# An antibody Fv against bacterial acylphosphatase

Acylphosphatase is a small enzyme that hydrolyses acyl phosphates. The site on this bacterial example comprises a helix, the loop after it and the adjoining strand.

Target sequence: MTRRFVVAGHVQGVGFRWYAARHARGLGLAGYARNLDDGRVEVLAAGDDVATLERFEVLLRAGPTAARVRSVAREDRQDDPHESMRSFDIR

Starting Fv: VH: EVQLVQSGAEVKKPGSSVKVSCKASGGTIILSVVSWVRQAPGQGLEWMGGILPITGDANYAQKFQGRVTITADESTSTAYMELSSLRSEDTAVYYCARLDLVVNDKVSWGQGTLVTVSS VL: NFMLTQPHSVSESPGKTVTISCTRSSGSIDDDDVYWYQQRPGSAPTTVIYRDSERPSGVPDRFSGSIDSSSNSASLTISGLKTEDEADYYCQSFGDNITMWVFGGGTKLTVL

This is the structural model for those sequences.
């Protein structure tokens, strides 16, 4: 199961992608986090169950201390068996 | 639908401590914020602190820093608020409130716990 | 760190419309969601508006919430006032993170 999250707020230049990667790796999630040109952060996460992805979404809503998360938009995705599905990358 | 049930009313002496419980049923507390809010007689709502159990992070209003401790026990779906060094001005109804972060972003409120501090 | 300021009291006649303001002292009202609570005497608060403008099921559609970025405020509007709407109303928003809550001082609504 794969979900795409778009995180809006003061979320670039504050360690957000590293924060996302740390929690995703601790949860056993694969995917990536990357900055978007409009100041948002895109996070793609793939895992085996909905409960783990729900835990991850709540962590994204909290954000690191220096961030200010205004919203997290969620989109369910079809699973895509790429090599990135084995690890969680910062892009 | 999540219900919050708080522990019963307490009468305390000045200088003692109180620990109020807030049990969630019909949902989990791990994916929520649990906030503690008190209301002295005839007064407004006063935020004391809150916890995000999934991270264990707790934050407290400056007024209560050093006297309040907020904790959560995921296995029992119960949050706790402990207030120490009680004074007569701590006489209030203590509420827990739960912000759901996974389903609907709604807030539910406990029924309140009256704590009376008198000698 | 900011404050939310509400009028201490408002009153209006049955059938009329009242608006209760909630003004944020620093930072933008747009930064964090605003919640509204109704509290009748002797009762726990109940949620009447969440996420600025959403109504929980069971809350009449005559309750509405709005944001005004130019005045840095949120508003609760109650149309078609009924005597049962007489209560205290609180706005609430978030500080530096979602565990840090900020409440308005509360507004006593009297329905004359």
């Amino acid at each position: 199961m794969t979900r795409r999250f778009v995180v809006a707020g003061h979320v670039q230049g504050v360690g957000f992608r590293w924060y996302a990667a740390r929690h995703a790796r601790g949860l056993g999630l694969a995917g990536y986090a990357r900055n978007l040109d409009d100041g948002r952060v895109e996070v793609l996460a793939a895992g085996d169950d909905v409960a783990t992805l729900e835990r991850f979404e709540v962590l994204l809503r909290a954000g690191p201390t220096a961030a200010r998360v205004r919203s997290v938009a969620r989109e369910d995705r079809q699973d895509d068996p790429h090599e990135s599905m084995r690890s969680f990358d910062i892009r | 639908e999540v219900q919050l049930v708080q522990s019963g009313a307490e009468v305390k002496k000045p200088g003692s401590s109180v620990k109020v419980s807030c049990k969630a049923s019909g949902g989990t507390i791990i994916l929520s914020v649990v906030s503690w809010v008190r209301q002295a007689p005839g007064q407004g709502l006063e935020w004391m602190g809150g916890i995000l159990p999934i991270t264990g992070d707790a934050n407290y209003a400056q007024k209560f820093q050093g006297r309040v401790t907020i904790t959560a026990d995921e296995s029992t779906s119960t949050a706790y608020m402990e207030l120490s060094s009680l004074r007569s001005e701590d006489t209030a109804v203590y509420y827990c409130a739960r912000l759901d972060l996974v389903v609907n972003d709604k807030v539910s409120w406990g029924q309140g716990t009256l704590v009376t501090v008198s000698s | 760190n900011f404050m939310l300021t509400q009028p201490h009291s408002v009153s209006e006649s049955p059938g009329k419309t009242v608006t209760i303001s909630c003004t944020r002292s620093s930072g933008s009202i747009d930064d964090d969601d605003v919640y509204w609570y109704q509290q009748r005497p002797g009762s726990a608060p109940t949620t009447v508006i969440y996420r600025d403008s959403e109504r929980p099921s069971g809350v009449p559609d005559r309750f509405s919430g709005s944001i005004d970025s130019s005045s840095n405020s949120a508003s609760l509007t109650i149309s078609g006032l009924k005597t049962e709407d007489e209560a205290d109303y609180y706005c609430q928003s978030f500080g530096d993170n979602i565990t840090m809550w900020v409440f308005g001082g509360g507004t006593k609504l009297t329905v004359l």

The helix displays Val58 and Leu59 among Glu54, Arg55, Glu57 and Arg61, while the strand carries Arg68, Arg70 and Arg74. Antibody residues are marked VH or VL and numbered sequentially along each chain; unmarked residues belong to the target.

All structures and effects described here come from computational prediction, not measurement. Each round alters the template, meaning the best design so far, and is judged against it.

## VH along the helix

In round 1, VH L31F + L52M probably leaves the Fv binding far less tightly. In the template, VH Leu31 rests against Glu54, Arg55 and Val58, and VH Leu52 grazes Val58 and Ala62. The variant cannot be placed reliably on the target, so crowding is only a guess.

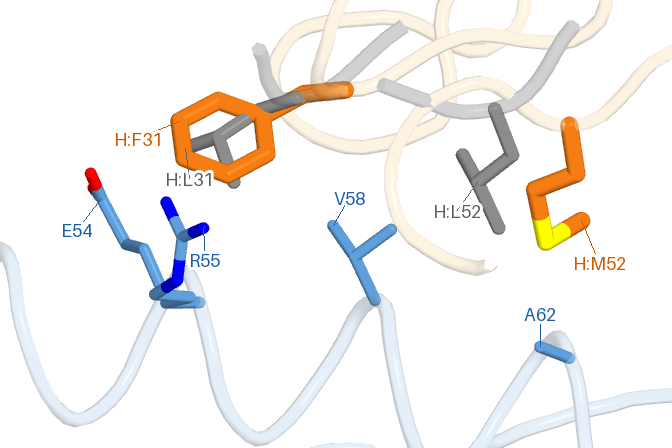
VH L31F + L52M beside Glu54, Arg55, Val58 and Ala62, with old side chains gray, new ones orange and target residues blue. These views use one predicted model apiece and draw its polar contacts as dashes; only those that persist from model to model count as bonds in the text.

Checked in silico, VH D105L looks like an upgrade in round 2 and enters the template. A salt bridge to Arg61 gives way to packing against the same residue, and VL Asp30 gains a backbone hydrogen bond to Arg70. Arginine has a hydrocarbon stem beneath its charge, which may suit leucine.

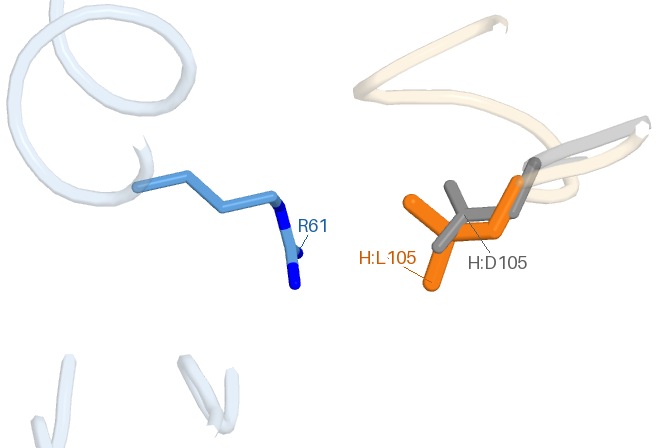
VH D105L beside Arg61.

Round 3, VH L105R, likely makes a looser binder. The new arginine still lies against Arg61 but brings two positive charges together, a plausible penalty. At Arg70, a salt bridge from VL Asp31 replaces the VL Asp30 hydrogen bond. The leucine stays.

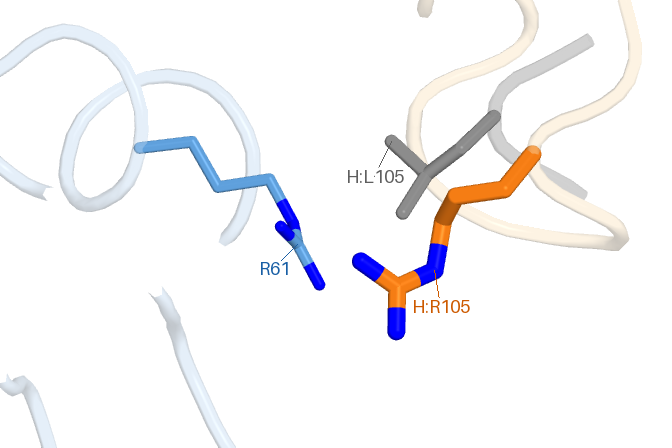
VH L105R beside Arg61.

## The helix and the loop beyond it

In round 4, VH I54L + VL N97K may render the Fv a more potent binder, and both changes are carried forward. VH Leu54 keeps the contacts with Arg55 and Leu59 and adds Val58, against which VH Leu52 now settles. Where VL Asn97 has no stable partner, lysine hydrogen-bonds to the backbone of Ala62, Pro64 and Ala67 and leans on Thr65. VL Asp31 also pairs with Arg68, while VL Asp30 releases Arg70. Either change could account for the gain.

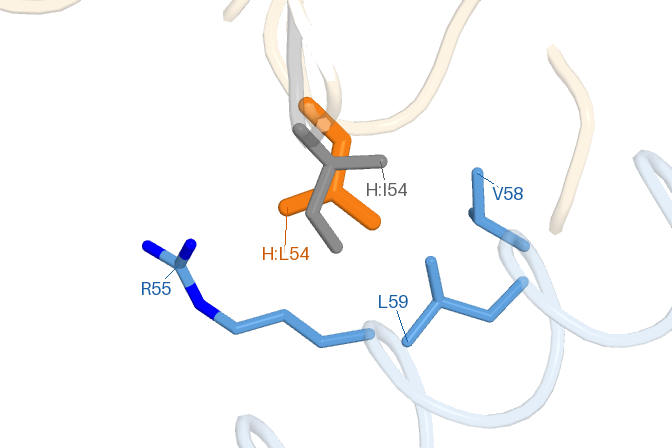
VH I54L beside Arg55, Val58 and Leu59.

Round 5, VH L101F + VL D32I, probably weakens binding greatly and is set aside. Phenylalanine preserves the leucine's packing on Val58 and Arg61 and its backbone hydrogen bond to Arg61. VL Ile32, however, forfeits a salt bridge to Arg68, VL Asp31 shifts from Arg68 to Arg70, and VL Lys97 lets go of Ala62. The cost may lie in these losses or in the ring's bulk.

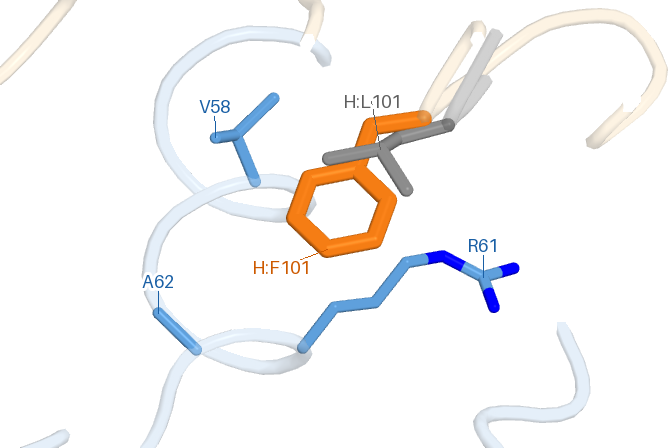
VH L101F beside Val58, Arg61 and Ala62.

As modelled, VH L31H is a downgrade in round 6. Leucine spans Glu54, Arg55 and Val58, whereas histidine keeps only Glu54. A polar ring seems a poorer cover for this patch, despite a new salt bridge from VL Asp31 to Arg70. The template stands.

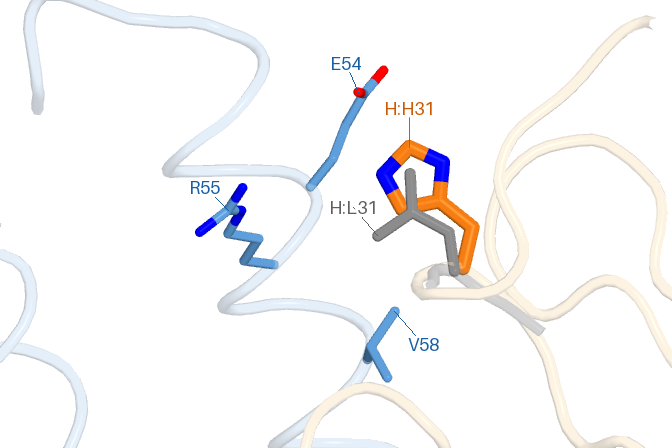
VH L31H beside Glu54, Arg55 and Val58.

## CDR-H3 between helix and strand

In round 7, VH V102F likely makes binding neither tighter nor looser, and is not kept. Valine touches Glu54 and makes a backbone hydrogen bond to Arg74; phenylalanine loses that bond but extends to Glu57 and Val58. VL gains bonds to Arg70, while contacts lapse between VH Leu52 and Val58, VH Leu101 and Arg61, and VL Asp96 and Arg68. Gains and losses appear to cancel.

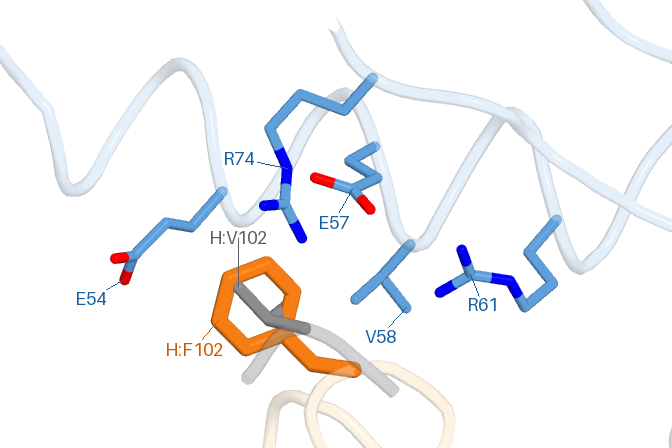
VH V102F among Glu54, Glu57, Val58, Arg61 and Arg74.

Round 8, VH V102F + VL K97N, may leave the Fv about as potent as the template, which is retained. Phenylalanine sits as before, again with more VL bonding to Arg70 and less helix packing by VH leucines. Asparagine gives up the lysine's hydrogen bonds and only brushes Thr65 and Arg68. Those bonds thus seem dispensable, at least alongside VH Phe102.

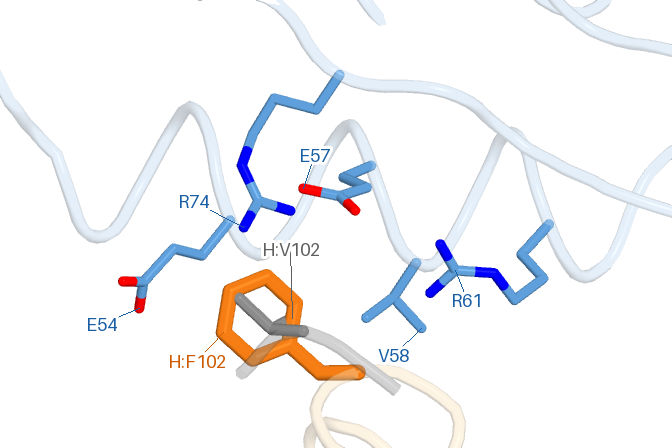
VH V102F with Glu54, Glu57, Val58, Arg61 and Arg74.

In round 9, VH L52M + V102N + L105D probably loosens binding and is dropped. Methionine contacts Ala62 instead of Val58, asparagine keeps Glu54 but loses Arg74, and aspartate restores the salt bridge to Arg61. VH Leu31 also slips off Glu54. Round 2 suggests that the aspartate bears part of the cost.

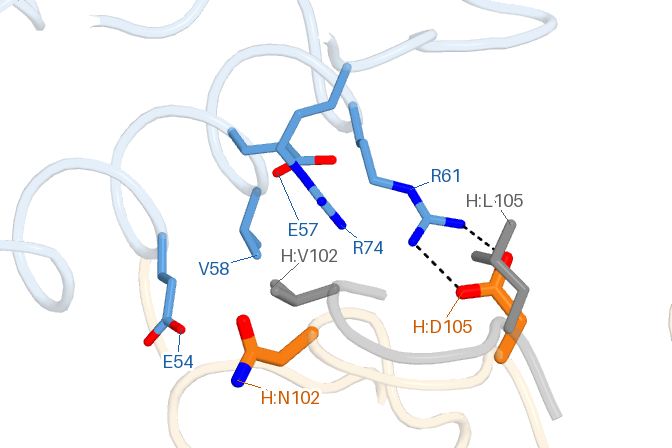
VH V102N + L105D among Glu54, Glu57, Val58, Arg61 and Arg74.

## The strand arginines and neighboring helix

By computation, VH V103K + VL D32S + VL D96E is an upgrade in round 10 and becomes the template. Neither residue at VH 103 holds a lasting contact. VL Ser32 gives up a salt bridge to Arg68 and skims Arg70, while VL Glu96 trades its position's Arg68 salt bridge for packing. Arg70 gains salt bridges from VL Asp33 and VL Asp52 and a backbone hydrogen bond with VL Asp30. This acidic cluster may explain the gain, though no single change can be credited.

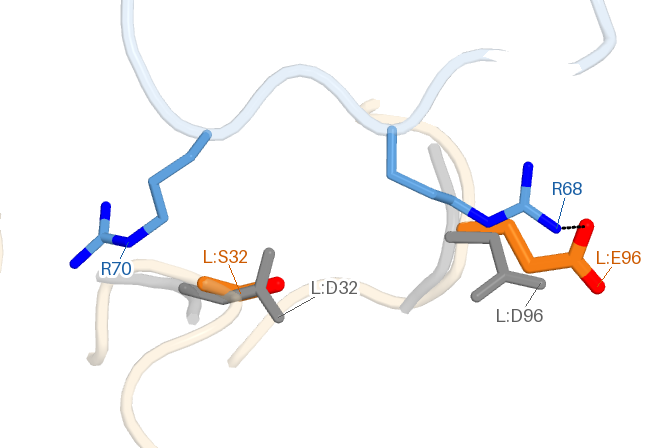
VL D96E + D32S beside Arg68 and Arg70.

Round 11, VH V102K + VL I98S, likely makes a much looser binder and is discarded. Lysine forms a salt bridge with Glu54 but sacrifices valine's packing on Glu54 and Glu57 and its bond to Arg74. Serine loses a faint contact with Arg61, and VH Leu31, VH Leu52 and VL Glu96 all shed packing. The new charge pair apparently cannot compensate.

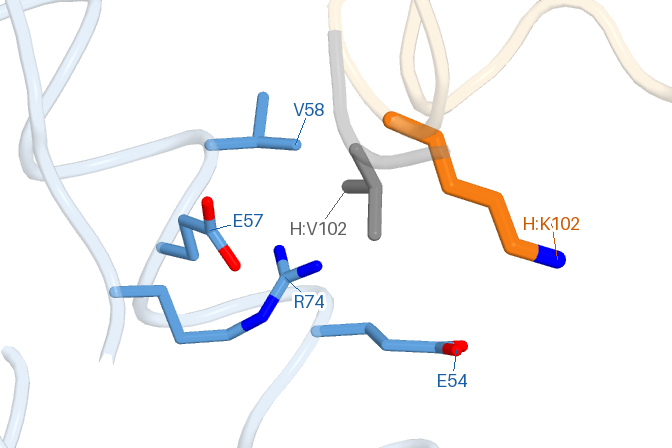
VH V102K among Glu54, Glu57, Val58 and Arg74.

In round 12, VH L105Y + VL D33A may render the Fv far less potent, so neither change is kept. Tyrosine replaces leucine's packing on Arg61 with glancing contacts to Glu57, Arg61 and Arg74. Alanine cannot pair with Arg70, which also loses VL Asp30 and VL Asp52. Either disruption could dominate.

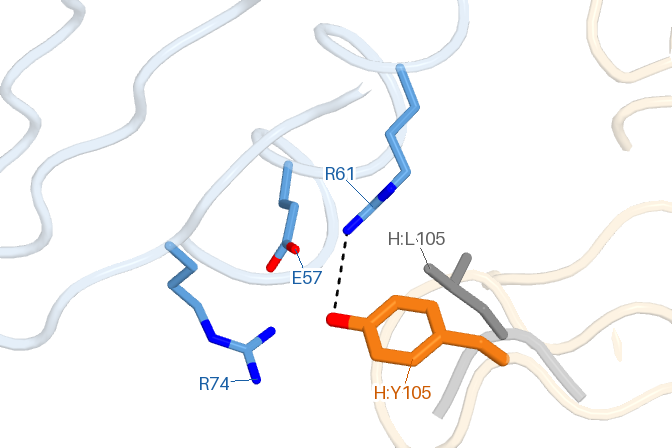
VH L105Y beside Glu57, Arg61 and Arg74.

## VH around Val58

Tested in silico, VH V102I looks like a wash in round 13, and valine stays. Isoleucine preserves the contacts with Glu54, Glu57 and Arg74, as befits a similar branched side chain, and reaches Val58 without evident benefit.

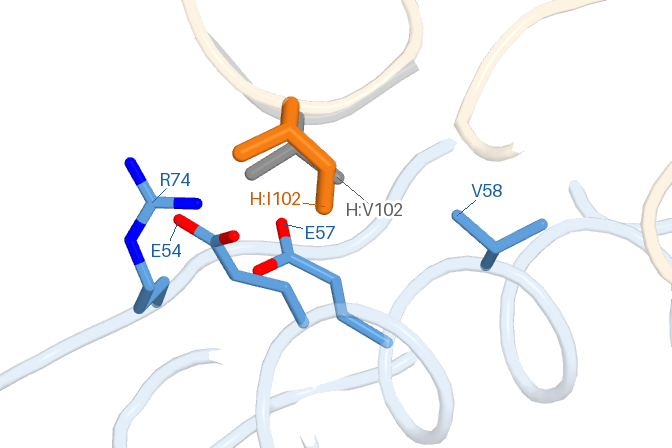
VH V102I among Glu54, Glu57, Val58 and Arg74.

Round 14, VH L54W + T55W, probably leaves binding far weaker and is rejected. In the template, VH Leu54 fits against Arg55, Val58 and Leu59, while VH Thr55 just reaches Leu59. Two tryptophans may be too bulky here, but the variant yields no trustworthy arrangement to inspect.

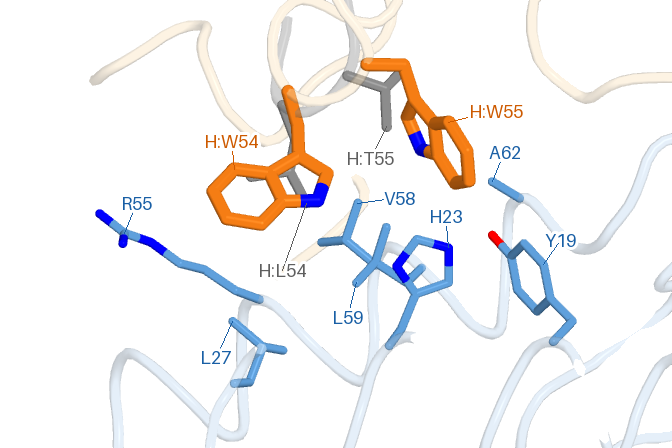
VH L54W + T55W with Tyr19, His23, Leu27, Arg55, Val58, Leu59 and Ala62.

In round 15, VH V102H + VL D33E likely gives a much looser binder, leaving the template unchanged. Histidine touches and hydrogen-bonds to Glu54 but loses Glu57 and Arg74. Glutamate lies against Arg70 without aspartate's salt bridge, suggesting that length matters as well as charge. VL Ser32 gains a backbone hydrogen bond to Arg70, but VH Leu52 leaves Val58 and VL Lys97 releases Ala62 and Pro64.

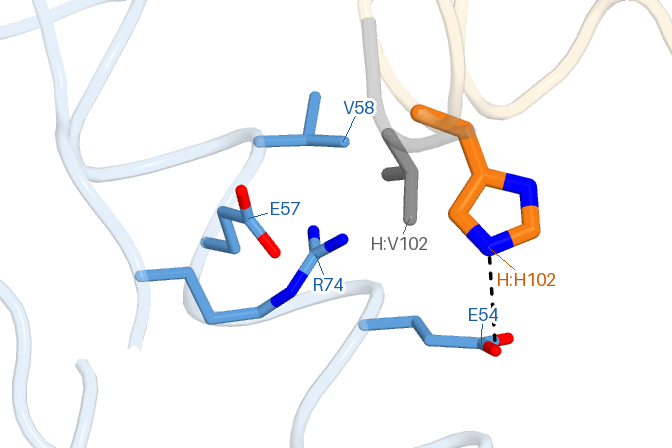
VH V102H among Glu54, Glu57, Val58 and Arg74.

## The whole interface

The best design is the round 10 template, predicted to bind far better than the start. It carries VH I54L + V103K + D105L and VL D32S + D96E + N97K.

Final Fv: VH: EVQLVQSGAEVKKPGSSVKVSCKASGGTIILSVVSWVRQAPGQGLEWMGGILPLTGDANYAQKFQGRVTITADESTSTAYMELSSLRSEDTAVYYCARLDLVKNLKVSWGQGTLVTVSS VL: NFMLTQPHSVSESPGKTVTISCTRSSGSIDDSDVYWYQQRPGSAPTTVIYRDSERPSGVPDRFSGSIDSSSNSASLTISGLKTEDEADYYCQSFGEKITMWVFGGGTKLTVL

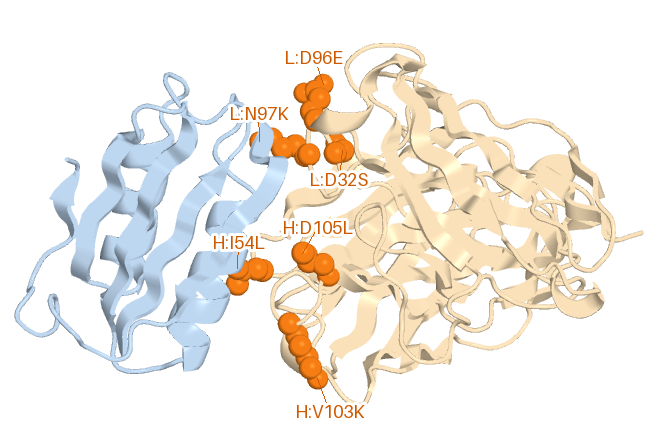
The final complex, with the target pale blue, the Fv pale orange and side chains that differ from the start as orange spheres.

On the helix, the predictions favor medium-sized aliphatic side chains: leucines at VH 31, 52, 54, 101 and 105, covering Val58, Leu59 and their charged neighbors, with VH Glu74 pairing with Arg55. At VH 105, leucine outperforms both aspartate and arginine. Valine suffices at VH 102, where isoleucine and phenylalanine do about as well.

On the strand, they favor aspartates at VL 30, 33 and 52 around Arg70, with VL Glu96 against Arg68. VL Lys97 engages the loop backbone, though its own contribution is uncertain.

They disfavor histidine at VH 31. Aromatic replacements for the other interface leucines, polar residues at VH 102 and replacements for VL Asp33 also fare poorly, although that evidence comes only from combined changes.